# Shaping a minibinder against the ATP synthase epsilon chain

Target, the ATP synthase epsilon chain from Alphaproteobacteria: MATLKVDLVSPERLLASVDADMAQIPGMMGDFTALPGHAPFLSTLRPGVVTIHSGGAQTAYFVTGGFAEVSPEAASVLAEEAVERDQLTRAFLDAKLAEAEAAASIAPEEMKAAAALRVNDYRTLIAHSGL

Starting binder, 74 residues: MSEEAKKYMRRLDRIMDEGGLDASIEARRLSAFLDRVLESPKMSPDEKEHIAQIIFERIKYLAKENQRRKEEAQ

Co-folded model of the target and the binder:
């Protein structure tokens, strides 16, 4: 049975390192699934949930952003910040939305669309979170 | 490897070779440097991927090392 080595790290700690069946990753150009044998791929991340599937179980982390690198044998996710899904709080999301709104208010013209997307991402996440 | 990529590699080597550096500080500097690598207008996608892979591996190593040290101190 083919597996994919999945590492999820932040700059200060290792969050997960497992042999997985697949990982679902919130890429900048859309959510994507990393599977064993996946062609090499490098993506930046949107705020969203990384879900790692292993042995019929799943583990989920909310990430604020970062990078993912996928190869046929491995997926590496470098999260800007990450929180286990079951420990995510409304207060955390509210703080991130406020940060995104503040950044959008001062964004230069060429960055306004990206800043607005980030605000909308957090609003959507909060609306759908049930928190 | 292009001359531009060699400049980025030299900068990366400096960040990694600074002795006695706090692992958390190094990891944050590498993460910021990775942003600059990916945004470079002068490097090819292959050159960016190569440098990014080195940065990714170093950050993973530092994260594992930082976790190990926290566990030993606890």
């Amino acid at each position: 049975m083919a597996t994919l080595k999945v590492d999820l790290v932040s700059p200060e700690r290792l969050l997960a390192s497992v042999d997985a069946d697949m990982a679902q990753i919130p890429g900048m150009m859309g959510d994507f699934t990393a599977l064993p044998g996946h062609a090499p791929f490098l993506s930046t991340l949107r705020p969203g949930v990384v879900t790692i599937h292993s042995g019929g179980a799943q583990t989920a982390y909310f990430v604020t952003g970062g990078f993912a690198e996928v190869s046929p044998e491995a997926a590496s996710v470098l999260a800007e910040e990450a929180v286990e899904r079951d420990q995510l709080t409304r207060a955390f999301l509210d703080a991130k939305l406020a940060e995104a709104e503040a950044a959008a208010s001062i964004a230069p013209e060429e960055m306004k669309a990206a800043a607005a997307l980030r605000v909308n991402d957090y609003r959507t996440l909060i609306a759908h979170s049930g928190l | 490897m292009s001359e531009e990529a060699k400049k980025y590699m030299r900068r990366l080597d400096r960040i990694m070779d600074e002795g006695g550096l706090d692992a958390s500080i190094e990891a944050r500097r590498l993460s910021a440097f990775l942003d600059r690598v990916l945004e470079s207008p002068k490097m090819s996608p292959d050159e960016k991927e190569h440098i990014a892979q080195i940065i990714f591996e170093r950050i993973k190593y530092l994260a594992k090392e930082n976790q190990r040290r926290k566990e030993e101190a606890q």

The site lies mostly on the target's strands. It includes the hydrophobic Val9, Leu14, Leu42, Phe67 and Leu78, the acidic Asp7 and Glu69, and the loop residues Pro11, Glu12 and Pro40. The binder meets it with its second helix, including positions 24 to 38, and its third, including positions 48 to 67.

All structures here are computed, so every effect on binding is a prediction rather than a measurement. Each design changes the template, meaning the best binder so far, and is compared with it.

## p.Phe56His

This change brings a predicted loss. In the starting binder, Phe56 rests against target Leu42, Phe67, Ala68, Glu69, Ser76 and Leu78. Histidine yields no reliable binding mode, so its contacts cannot be read, but a polar ring plausibly suits this largely greasy surface less well.

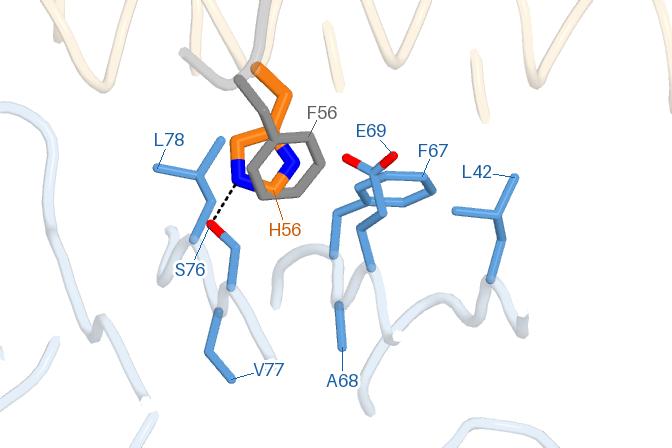
Binder p.Phe56His near target Leu42, Phe67 and Leu78, with the old side chain gray, the new one orange and target residues blue. Only one of the repeated predictions is pictured each time, with dashes for its possible hydrogen bonds; the text counts only contacts that most of the models share.

## p.Glu49Ile and p.Ile59Val

Together these give a large predicted gain. Binder Glu49 sits near the like charge of target Glu69; isoleucine removes that pairing and lies against target Pro40. The binder's shorter Val59 keeps target Leu78 and adds Val9. Relief of repulsion and better packing may both contribute, though neither change is tested alone. This design becomes the template.

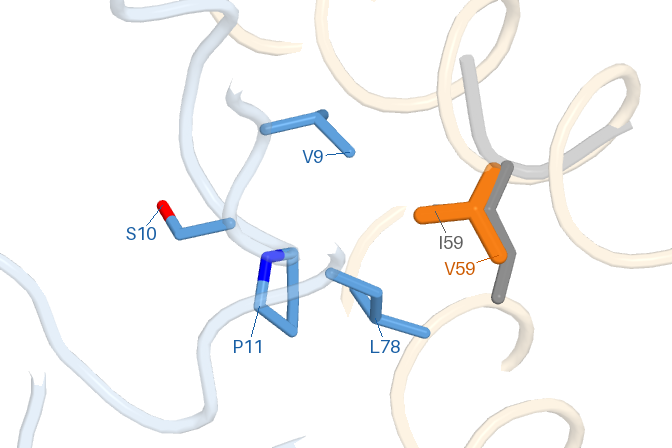
Binder p.Ile59Val beside target Val9, Pro11 and Leu78.

## p.Gln53Arg and p.Phe56Tyr

The result is a large predicted loss. Binder Arg53 replaces a hydrogen bond to target Glu69 with a salt bridge, while Tyr56 hydrogen-bonds to target Ser76 but leaves Phe67. The whole binder shifts, and its Arg28 loses the salt bridge to target Glu12. The new polar links apparently fail to repay the disruption.

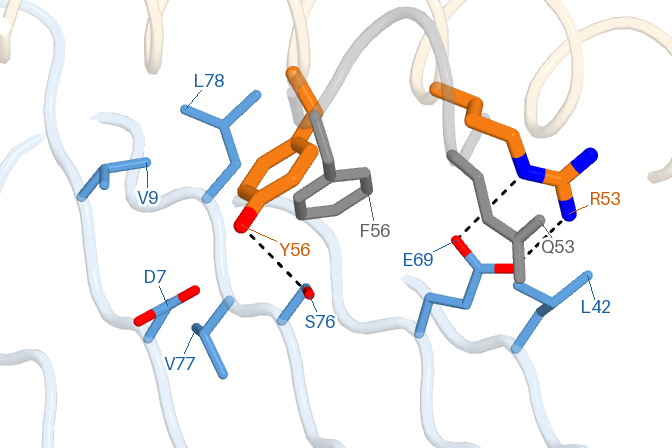
Binder p.Gln53Arg and p.Phe56Tyr among target Glu69, Ser76 and Leu78.

## p.Leu38Val

A predicted gain follows. Binder position 38 touches target Leu42 and Phe67 with either side chain, so the contacts do not explain it. The smaller hydrophobic group may simply fit more comfortably. Val38 joins the template.

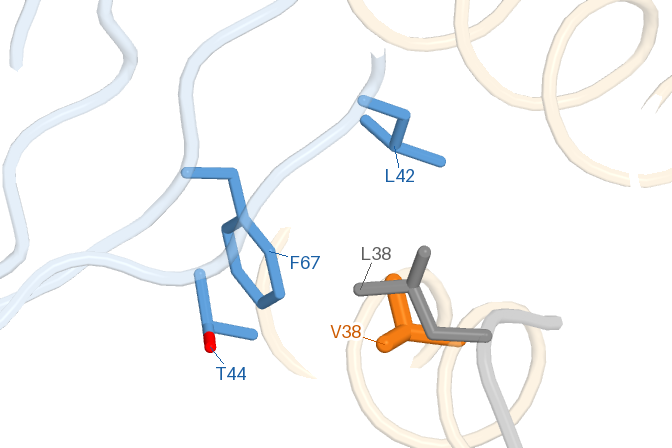
Binder p.Leu38Val facing target Leu42, Thr44 and Phe67.

## p.Val38Leu and p.Phe56His

This pair produces a predicted loss. Binder Leu38 keeps the same partners but undoes the previous gain. His56 retains only target Ser76 and Leu78, and binder Lys60 loses its hydrogen bond to that serine. Both substitutions have fared poorly before, so both may contribute.

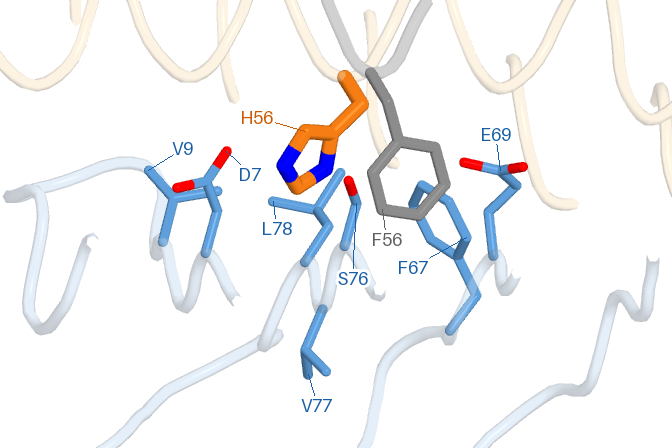
Binder p.Phe56His near target Phe67, Ser76 and Leu78.

## p.Phe56Trp and p.Asn66Gln

Here the predicted loss is large, and the complex cannot be modelled with confidence. In the template, binder Asn66 hydrogen-bonds to the backbone of target Glu12. Longer glutamine might disturb that link, or tryptophan might crowd the surface under binder position 56; the causes cannot be separated.

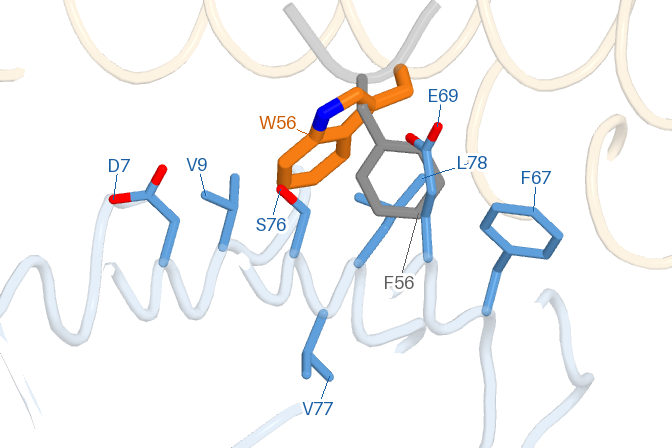
Binder p.Phe56Trp near target Val9, Phe67 and Leu78.

## p.Lys48Phe and p.Ala52Glu

These changes lead to a predicted loss. Binder Lys48 only grazes target Leu42, whereas phenylalanine settles against Leu42 and Phe67. However, binder Glu52 gives up alanine's contact with target Leu42 and lies against Phe67 and the acidic Glu69. Repulsion is a plausible cost, as is the lost contact between binder Ile49 and target Pro40.

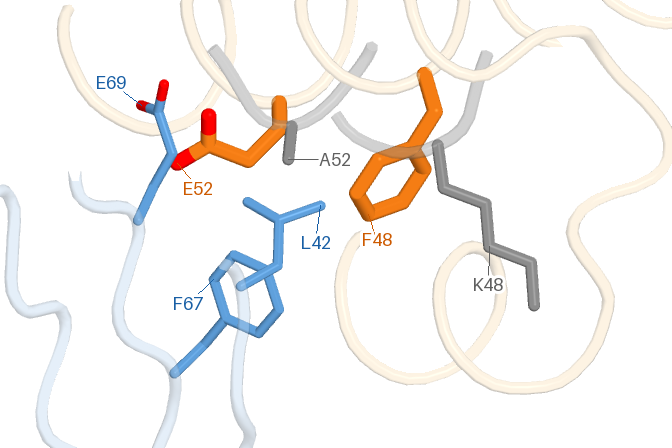
Binder p.Lys48Phe and p.Ala52Glu beside target Leu42, Phe67 and Glu69.

## p.Lys48Val

This single change causes a large predicted loss. Both side chains merely brush target Leu42, leaving the result unexplained by contacts. Valine's weaker preference for helices, or the removal of a positive charge, could matter.

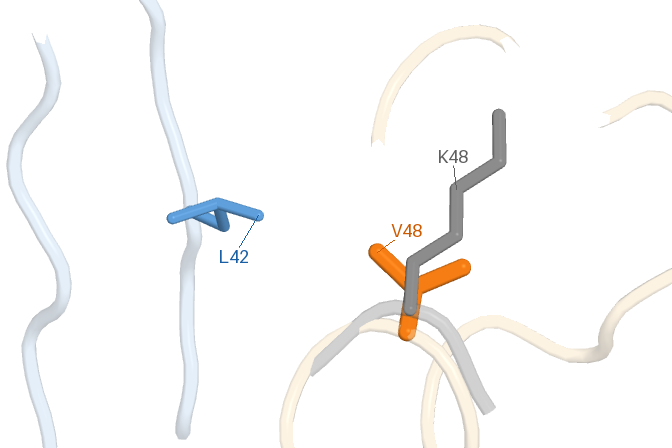
Binder p.Lys48Val near target Leu42.

## p.Ser31Ile and p.Phe56Trp

The combination scores as a predicted loss. Binder Ile31 packs against target Pro11, Phe67 and Leu78, where serine made little contact. Trp56 leaves target Phe67 and Glu69 for Asp7 and Val9, while binder Ile49 and Val59 lose target Pro40 and Val9, respectively. The added bulk seems to displace existing packing.

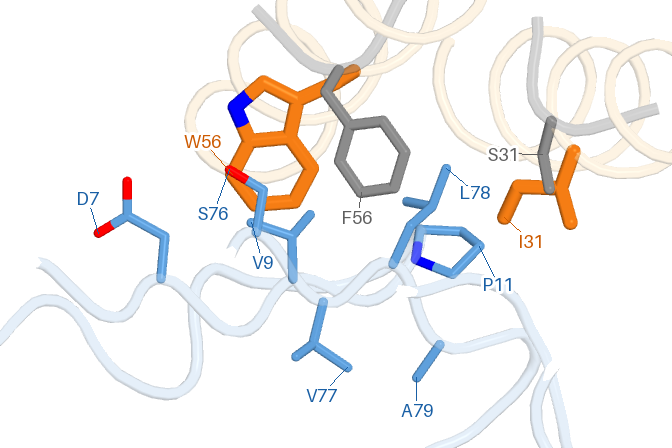
Binder p.Ser31Ile and p.Phe56Trp with target Val9, Pro11 and Leu78.

## p.Leu34Phe and p.Ile49Ala

Again the outcome is a predicted loss. Binder Phe34 adds target Leu42 to its Phe67 contact, but neighboring Asp35 and Val38 lose Phe67. Binder Ala49 no longer reaches target Pro40. Crowding on one helix and a gap on the other could each be responsible.

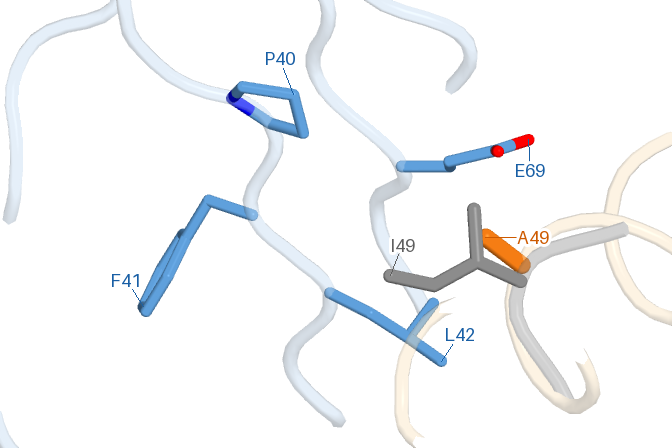
Binder p.Ile49Ala near target Pro40, Leu42 and Glu69.

## p.Lys60Gln

Glutamine brings a predicted loss. Binder Lys60 forms a salt bridge with target Asp7, hydrogen-bonds to Ser76 and lies along Val9. Gln60 touches target Asp7 and Leu14 without either polar link. Those lost interactions may contribute, although one substitution cannot show that they are essential.

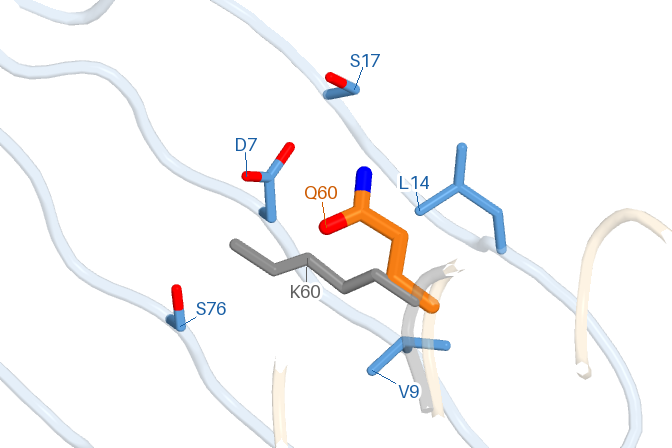
Binder p.Lys60Gln among target Asp7, Val9, Leu14 and Ser76.

## p.Asn66Arg

Predicted binding is essentially unchanged. Binder Arg66 keeps the hydrogen bond to the backbone of target Glu12 and adds one to that of Pro11, while nearby packing rearranges. This loop seems to accept a longer donor without rewarding it. The template keeps Asn66.

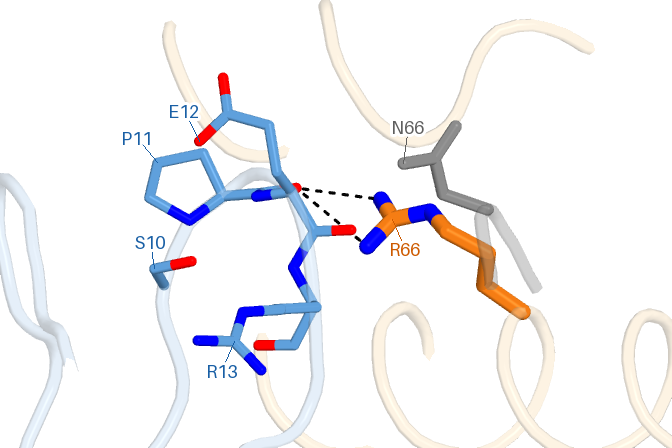
Binder p.Asn66Arg beside target Pro11, Glu12 and Arg13.

## p.Phe56Tyr

On its own, tyrosine gives a large predicted loss. Binder residue 56 moves from target Phe67, Ala68 and Glu69 toward Val9. Binder Ile49, Val59 and Lys60 lose their links to target Pro40, Val9 and Ser76, respectively. The hydroxyl appears hard to accommodate, and could account for the earlier loss alongside p.Gln53Arg.

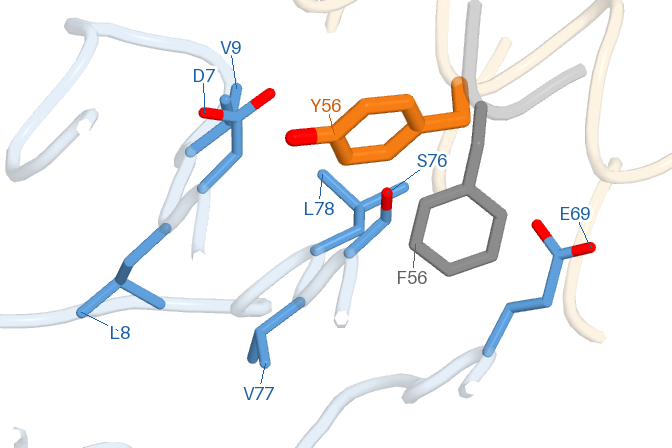
Binder p.Phe56Tyr near target Val9, Ser76 and Leu78.

## p.Asp35Gly and p.Lys60Glu

The pair leaves predicted binding about level. Binder Gly35 largely withdraws from target Phe67, and Glu60 replaces the salt bridge to target Asp7 with a like-charge pairing. The contacts do not explain this tolerance. Either glycine compensates, or charge at binder position 60 matters less than the glutamine result suggests. Neither change is kept.

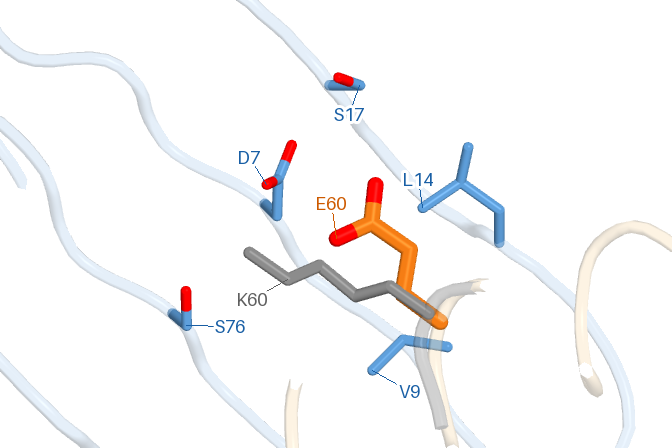
Binder p.Lys60Glu among target Asp7, Val9 and Ser76.

## p.Ser31Ala

There is no clear predicted gain or loss. Like serine, binder Ala31 only skims target Phe67 and Leu78, suggesting that the hydroxyl contributes little. The template stays as it is.

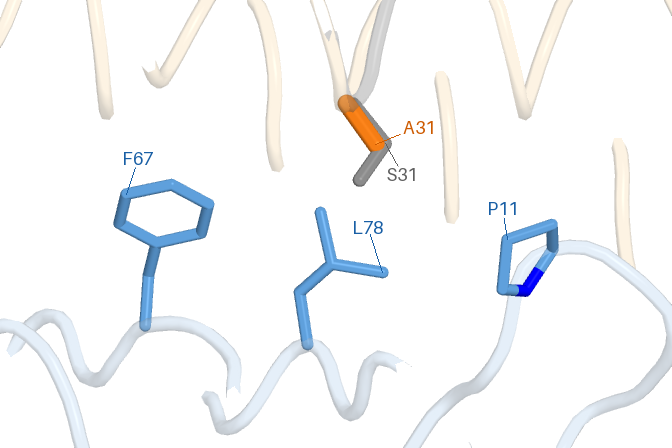
Binder p.Ser31Ala near target Pro11, Phe67 and Leu78.

## p.Asp35Glu and p.Phe56Ile

These yield a predicted gain. Binder Glu35 touches target Phe67 as aspartate does, while Ile56 keeps only target Leu78 from phenylalanine's broad footprint. Contacts alone therefore offer no explanation. A compact nonpolar side chain may fit more easily, and glutamate favors helices more than aspartate, but the credit cannot be divided. Both enter the template.

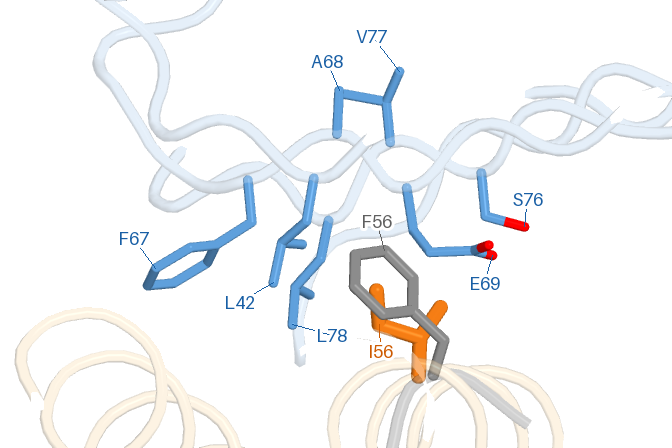
Binder p.Phe56Ile near target Leu42, Phe67 and Leu78.

## p.Ser24Leu

Leucine delivers a predicted gain. Binder Ser24 has no lasting contact with the target, whereas Leu24 covers target Pro11 and Glu12. Burying the proline ring and the glutamate's carbon chain probably extends the interface at its edge. The change is kept.

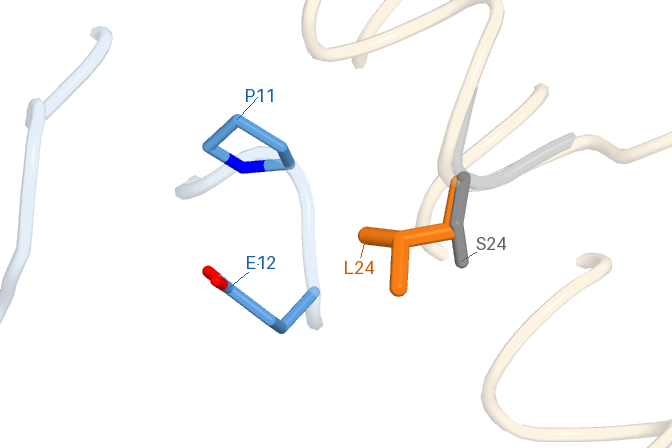
Binder p.Ser24Leu against target Pro11 and Glu12.

## The resulting binder

The best design carries p.Ser24Leu, p.Asp35Glu, p.Leu38Val, p.Glu49Ile, p.Phe56Ile and p.Ile59Val. It shows a large predicted gain over the start, with a confidently modelled interface.

Its sequence: MSEEAKKYMRRLDRIMDEGGLDALIEARRLSAFLERVVESPKMSPDEKIHIAQIIIERVKYLAKENQRRKEEAQ

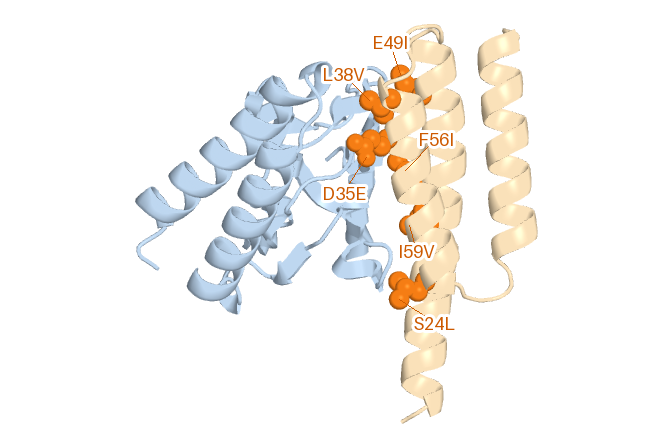
The final complex, with the target pale blue, the binder pale orange and side chains that differ from the start as orange spheres.

## What this target wants

The predictions favor modestly sized nonpolar side chains across the strands: binder Leu34 and Val38 on target Phe67, Val38 and Ala52 on target Leu42, and Ile56 and Val59 on target Leu78. Hydrophobic cover of the loops is also favored, with binder Leu24 on target Pro11 and Ile49 on target Pro40. Support for Ile49, Ile56 and Val59 comes from paired changes.

Polar links surround this core. Binder Arg28 pairs with target Glu12, Gln53 with target Glu69, and Lys60 with target Asp7 and Ser76, although the need for that lysine's charge is uncertain. Binder position 66 accepts asparagine or arginine as a donor to the target's loop backbone.

The predictions disfavor histidine, tyrosine and tryptophan at binder position 56, valine at 48 and glutamine at 60. Less directly, they argue against acidic side chains near target Glu69, and against added bulk that makes new contacts by displacing established ones.